The surface our binder covers is mostly helical, with a hydrophobic patch beside a cluster of glutamates. It belongs to a PilT domain protein from Spirochaetia, and the binder is a nanobody. Every structure and binding effect I describe is computed, not measured.

The target: MKRILIDTNIILDYLMNRDPFFENSKKIIDLCVNNIIECYIAAHTITNLFYILRKYYSYSERKEIILELYKIFTIIPIDDKKINLVLIDKDCKDIEDGLQIECAKEYDLDYIVTRNTSDFFNSKIKAIEHNIFITLIE

The starting nanobody: QVQLQESGGGLVQAGGSLRLSCKASGIFVSLTDMTWYRQAPGKERELVALITRGGDIETVDSVKGRFTISRDNVQNTVYLEMNNLKPEDTAVYYCNARSKYLRIDYWGQGTQVTVSS

In silico complex, binder last:
């Protein structure tokens, strides 16, 4: 059973029906729900989703959305060690992507599943596009 | 983990009655839209009865007046009371919970109902 970190954008693409990524994002989420794969998200994905979704959902609705995610995903905590590793890494171009990488490393996950692997350049945990990952599992 | 466990199926004579149960864990039936589906051999899965988180009930015409969906929030269980059963009601019956925002469908394993003539 593959153990994967789900990039924040996969969840957003699904929730917001963002073409052309929606269908592959749905397939990834369906694999998680059916326990075909073990699915993880970094804890800061929660706060990012809460902020981004404020345009579309009330405070109480966003809490309910996050509680639904909690039933599907295992959340990897963010601690000062991971933050420090990201901040001192000269190759890190985006702190949020860097924190996802460090979460995937801590749990020794198989992949980071994303729509754009260039965002995870230099990750020791391999980044894979959702469409390619789906063919690997099939 | 969300789990749905159906029970109460079996063999029954036409005109008889059964009560199906769907015990939920990892999710509250009071906060979720709960649906019974059925699937006869060679047929597509079809909706039978729905109870929304708000308590609204919908039942398909073919079973109206014969089947009743209800829930027990204390036992975290949804029921399907089936009366005046007909051979065409023979199917595997599935419990479904559908999350409101992510639109995730959680399915049980199903329970067989067989109605003999």
């Amino acid at each position: 059973m593959k153990r994967i970190l789900i990039d924040t954008n996969i969840i957003l693409d699904y929730l917001m029906n963002r073409d052309p990524f929606f269908e592959n994002s749905k397939k990834i989420i369906d694999l998680c729900v059916n326990n075909i794969i073990e699915c993880y998200i970094a804890a800061h994905t929660i706060t990012n989703l809460f902020y981004i979704l404020r345009k579309y959902y009330s405070y109480s609705e966003r809490k309910e959305i996050i509680l639904e995610l909690y039933k599907i995903f295992t959340i990897i905590p963010i601690d000062d060690k991971k933050i420090n590793l990201v901040l001192i890494d000269k190759d890190c171009k985006d702190i949020e992507d860097g924190l996802q990488i460090e979460c995937a490393k801590e749990y020794d996950l198989d992949y980071i599943v994303t729509r754009n692997t260039s965002d995870f350049f230099n990750s020791k945990i391999k980044a894979i596009e959702h469409n390619i990952f789906i063919t690997l599992i099939e | 983990q969300v789990q749905l466990q159906e029970s109460g199926g079996g063999l029954v004579q036409a005109g008889g009655s059964l009560r199906l149960s769907c015990k939920a864990s990892g999710i509250f039936v009071s906060l979720t839209d709960m649906t019974w589906y059925r699937q006869a051999p060679g047929k597509e899965r079809e909706l039978v009865a729905l109870i929304t988180r708000g308590g609204d009930i919908e039942t398909v015409d073919s079973v109206k007046g014969r089947f009743t969906i209800s829930r027990d929030n204390v036992q975290n269980t949804v029921y399907l009371e089936m009366n005046n059963l007909k051979p065409e009601d023979t199917a595997v019956y599935y419990c479904n919970a559908r999350s409101k925002y992510l639109r995730i469908d959680y399915w049980g394993q199903g329970t067989q109902v067989t109605v003999s003539s």

Numbering runs sequentially along each chain, without an antibody scheme. The nanobody's CDR3 loop makes most of the contacts, reaching from target Glu61, Glu64 and Glu68 across to target Leu15, Val33 and Ile72. Each design mutates the incumbent, our best nanobody so far.

## Design 1

The sequence containing Gly26 to Pro, Arg103 to Lys and Tyr106 to Val is predicted to bind more loosely. It has no reliable pose to inspect. Proline may constrain CDR1, or valine may be too short to replace Tyr106 against target Val33.

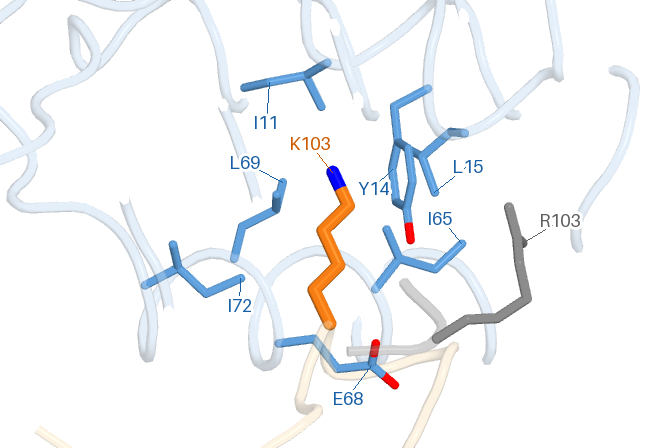
Arg103 to Lys, overlaid on the earlier pose near target Tyr14 and Leu15, with the old side chain gray, the new one orange and target residues blue. Here and below, any dashes link polar atoms that lie close in one sampled model; the discussion ignores those that don't recur across predictions.

## Design 2

All told, the variant with Ser99 to Arg, Tyr101 to Gln and Asp105 to Glu is expected to bind more weakly. Its placement is uncertain. In the incumbent, Ser99 hydrogen-bonds to target Glu68, while Tyr101 lies against target Tyr57, Glu61, Glu64, Ile65 and Glu68. Arginine may crowd the first site, and glutamine lacks a broad ring for the second.

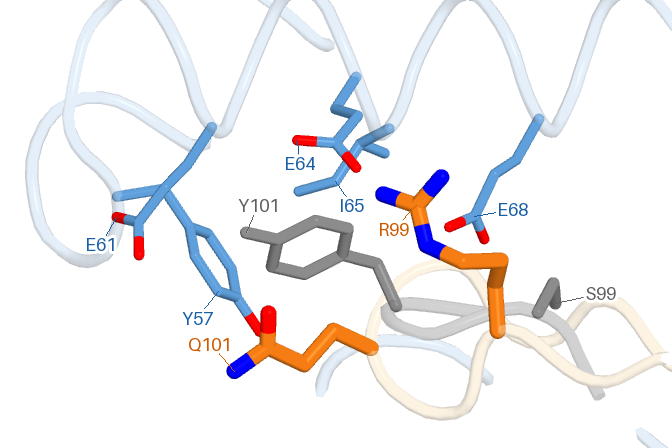
Tyr101 to Gln and Ser99 to Arg, overlaid on the earlier pose beside target Tyr57, Ile65 and Glu68.

## Design 3

Applied to this binder, Arg103 to Lys with Ile104 to Val is predicted to be beneficial. Yet Lys103 only grazes target Tyr14, Val104 keeps target Val33 but lets go of Ile72, and binder Arg53 loses its salt bridge to target Glu64. The contacts do not explain the gain. Both mutations carry forward.

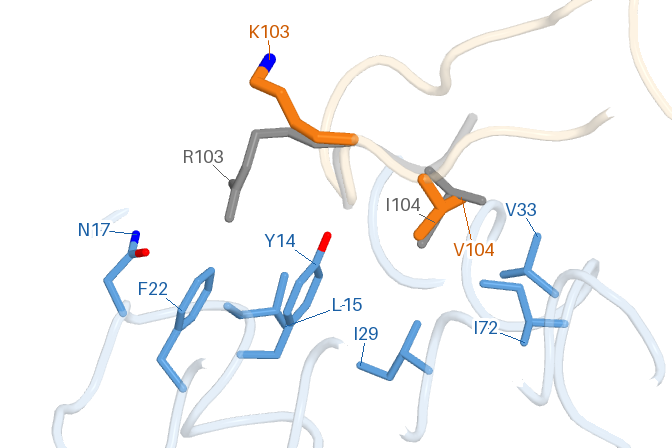
Ile104 to Val and Arg103 to Lys, with target Tyr14, Val33 and Ile72.

## Design 4

According to the prediction, Lys100 to Arg, Tyr101 to His and Tyr106 to Trp make the binder worse at holding the target. No dependable pose emerges. Histidine may cover less of the helix than Tyr101 does, and tryptophan may be too bulky beside target Val33.

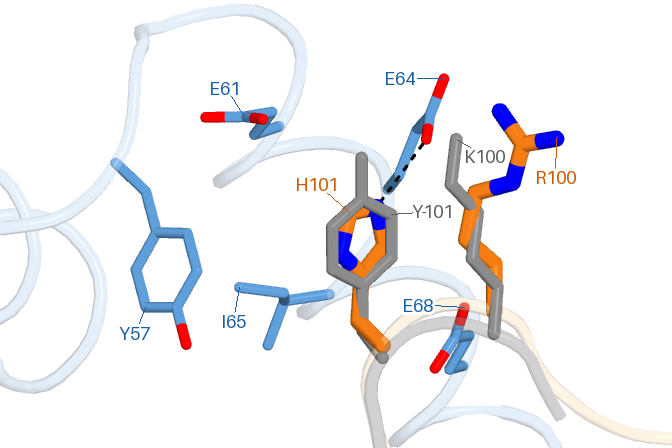
Tyr101 to His and Lys100 to Arg, near target Glu64, Ile65 and Glu68.

## Design 5

With Ile27 to Tyr and Lys100 to Tyr, modelled binding outperforms the incumbent. In CDR1, Tyr27 rests on target Lys71 as isoleucine did, perhaps offering a broader face to the lysine's carbon chain. Position 100 still hydrogen-bonds to target Glu68 through its backbone, which needs no positive charge. Binder Arg53 also regains its salt bridge. We keep both tyrosines.

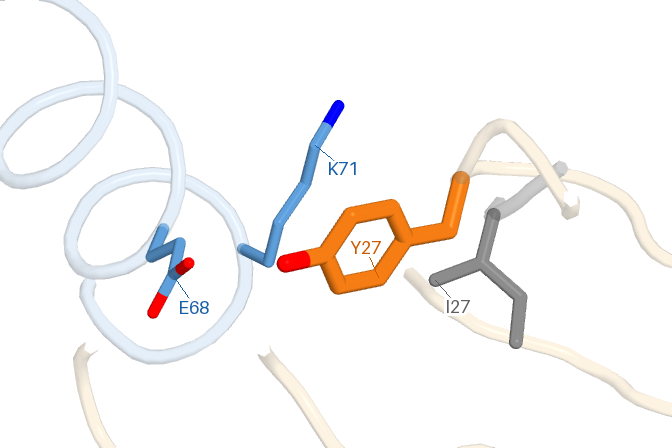
Ile27 to Tyr, with target Glu68 and Lys71.

## Design 6

In the variant with Leu31 to Met, Thr32 to Val and Glu58 to Lys, predicted recognition improves over the incumbent. Leu31 in CDR1 only brushed target Glu64, whereas the longer, flexible methionine settles against it. The other two positions make no lasting contact, though swapping an acid for a base might suit this acidic surface. All three stay, and we cannot divide the credit.

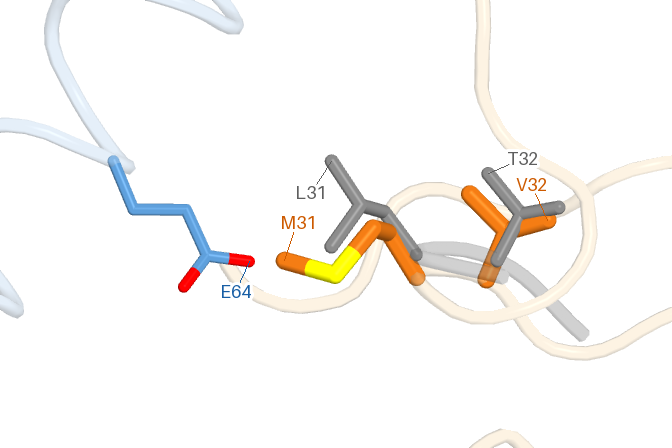
Leu31 to Met and Thr32 to Val, with target Glu64.

## Design 7

The sequence containing Phe28 to Glu, Gly54 to Asp and Asp105 to Gln is predicted to bind more tightly. Positions 28 and 54, in CDR1 and CDR2, have no steady hold on the target before or after, and position 105 still just skims target Val33. The contacts offer no explanation, but this becomes the incumbent.

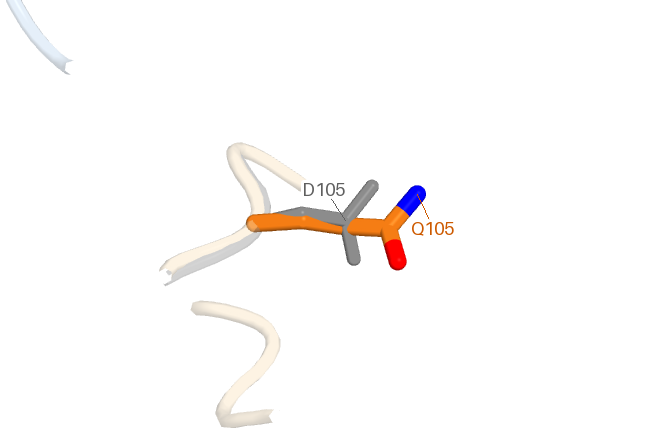
Asp105 to Gln, with no target residue close enough to draw.

## Design 8

All told, the variant with Tyr27 to Ile and Ser99 to Thr is computed to bind more weakly. Ile27 still meets target Lys71, and Thr99 keeps the hydrogen bond to target Glu68 while adding some packing. Threonine's extra methyl group may sit awkwardly, but these contacts show no clear cause.

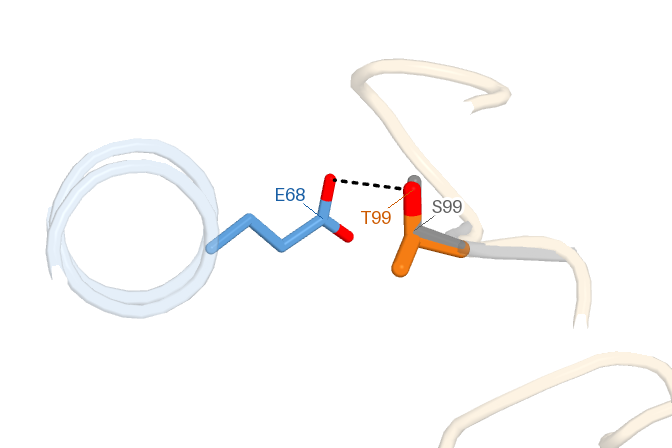
Ser99 to Thr, beside target Glu68.

## Design 9

Applied to this binder, Arg53 to Tyr with Ser99 to Lys is predicted to be strongly detrimental. The complex cannot be placed with confidence. Tyrosine cannot reproduce the salt bridge from CDR2 to target Glu64. Lysine complements target Glu68 in charge, but may be too long for the serine's place.

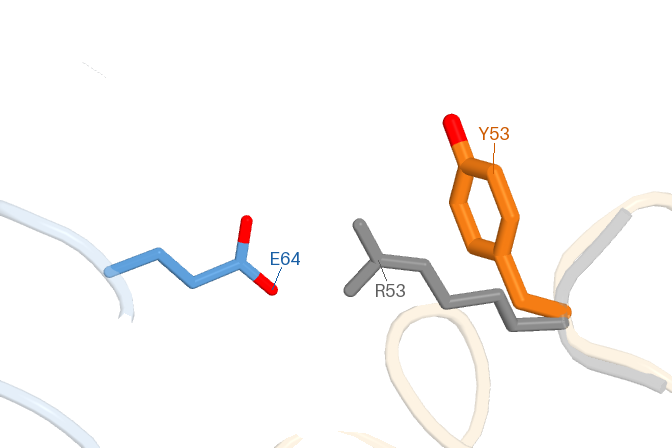
Arg53 to Tyr, overlaid on the earlier pose beside target Glu64.

## Design 10

According to the prediction, Ser99 to Thr, Tyr101 to Ser and Lys103 to Leu make the binder much worse at holding the target. Again the pose is unresolved. Lys103 had little contact to lose, so I suspect mainly the missing Tyr101 ring, whose packing a small serine cannot supply.

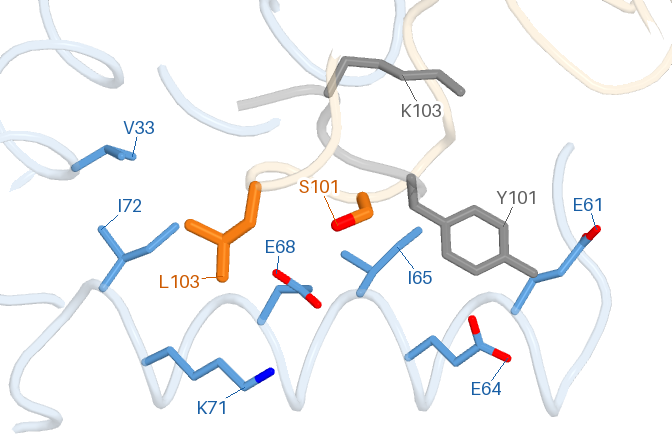
Tyr101 to Ser and Lys103 to Leu, with target Val33, Glu64, Ile65 and Glu68.

## Design 11

With Arg53 to Leu, Tyr100 to Arg and Tyr101 to Arg, modelled binding falls far short of the incumbent. Arg101 forms salt bridges with target Glu61 and Glu64, Arg100 keeps its backbone bond, and binder Tyr27 gains a hydrogen bond to target Glu68. But position 101 loses target Tyr57, Leu53 gives up target Glu64, and binder Met31 and Leu102 stop packing against target Glu64 and Tyr14, respectively. The new charge pairs apparently cannot repay those losses.

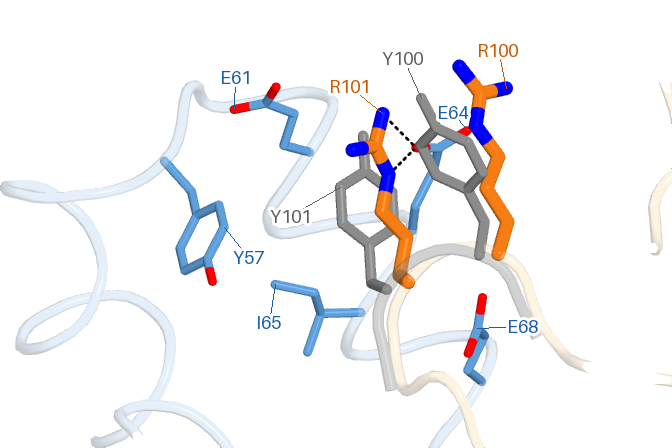
Tyr101 to Arg and Tyr100 to Arg, with target Tyr57, Glu61, Glu64 and Glu68.

## Design 12

In the variant with Tyr27 to Ser and Leu102 to Ile, predicted recognition is about equal to the incumbent's. Even serine reaches target Lys71, suggesting that a ring at position 27 is optional. Ile102 retains the backbone bonds to target Tyr14 and Glu68 and the hydrophobic contact with target Leu15 and Leu69. Its packing on Tyr14 disappears, as does the hydrogen bond from binder Ser99. The incumbent stays.

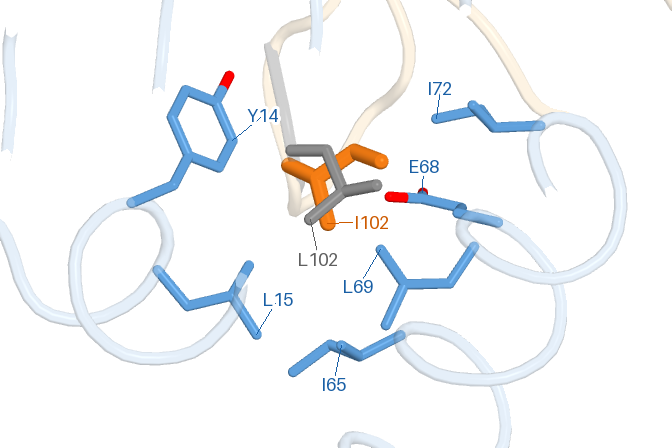
Leu102 to Ile, among target Tyr14, Leu15, Glu68 and Leu69.

## Design 13

The sequence containing Tyr100 to Arg and Tyr106 to Pro is predicted to bind far more loosely. No trustworthy pose is found. Proline removes the ring that lay on target Val33 and restricts the backbone, possibly distorting CDR3, though the arginine may contribute too.

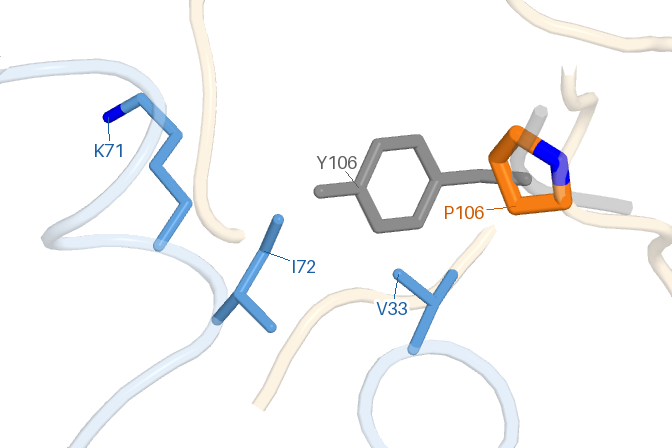
Tyr106 to Pro, overlaid on the earlier pose near target Val33 and Ile72.

## Design 14

All told, the variant with Tyr101 to His and Val104 to Leu is expected to bind much more weakly. His101 adds a hydrogen bond to target Glu64 but misses target Tyr57. Val104, which touches both target Val33 and Ile72 in the incumbent, gives way to a leucine that trades Ile72 for Tyr14. Binder Leu102 shifts its packing from target Tyr14 to Ile65, and binder Met31 leaves target Glu64. The loop seems to seat less well.

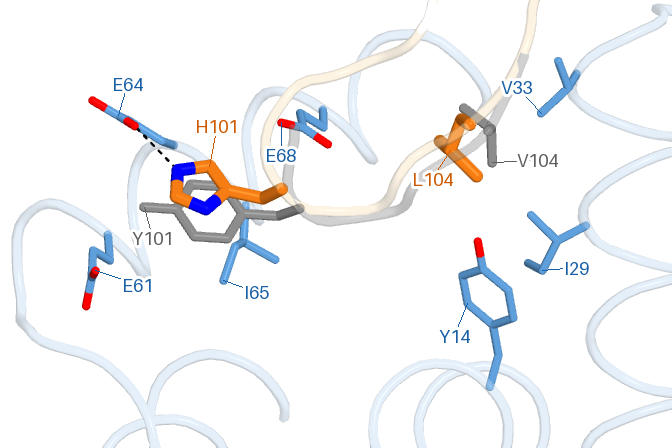
Tyr101 to His and Val104 to Leu, with target Tyr14, Val33 and Glu64.

## Design 15

Applied to this binder, Tyr27 to His, Arg53 to Glu and Leu102 to Lys are predicted to be highly detrimental together. The pose is too uncertain to read. Glu53 would face a like charge in target Glu64, and Lys102 would bring a charge against the hydrophobic target Leu15 and Leu69. Either could account for the drop.

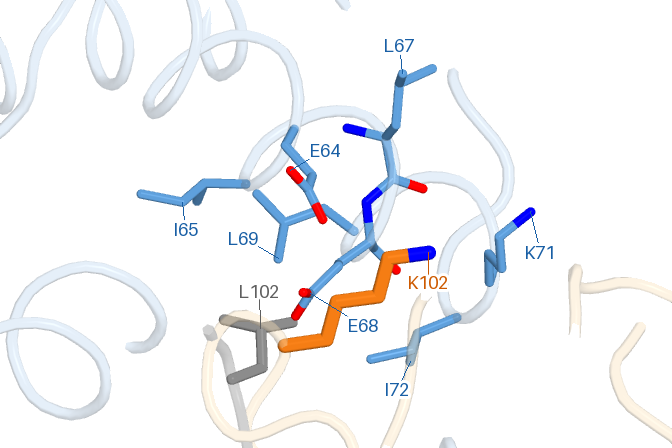
Leu102 to Lys, overlaid on the earlier pose near target Ile65, Glu68 and Leu69.

## What this target wants

The best overall is design 7, which includes the mutations of designs 3, 5 and 6. It has a confidently modelled interface and is predicted to bind far better than the start.

Its sequence: QVQLQESGGGLVQAGGSLRLSCKASGYEVSMVDMTWYRQAPGKERELVALITRDGDIKTVDSVKGRFTISRDNVQNTVYLEMNNLKPEDTAVYYCNARSYYLKVQYWGQGTQVTVSS

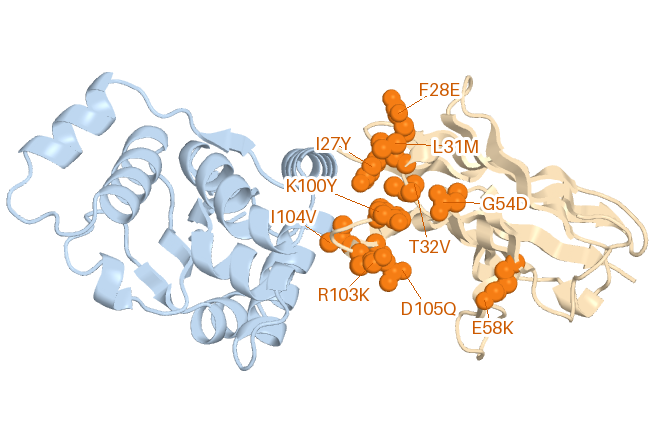
The whole final complex, with the target pale blue, the binder pale orange and side chains that differ from the start as orange spheres.

Because the mutations came in groups, advice about any one position is an inference. The predictions favor a CDR3 that gathers around target Glu68, with a small serine at 99 and backbone hydrogen bonds from 100 through 102. They favor tyrosine at 101, spanning the helix to target Tyr57, and leucine or isoleucine at 102, against target Leu15 and Leu69. Valine at 104 and tyrosine at 106 cover target Val33.

Around that core, they favor arginine at 53 and methionine at 31, both meeting target Glu64, while position 27 appears tolerant beside target Lys71. They disfavor every design that replaces Ser99, Tyr101, Tyr106 or Arg53, or puts arginine at 100 or lysine at 102. Above all, they argue against giving up aromatic and hydrophobic packing merely to offer this acidic surface more positive charge.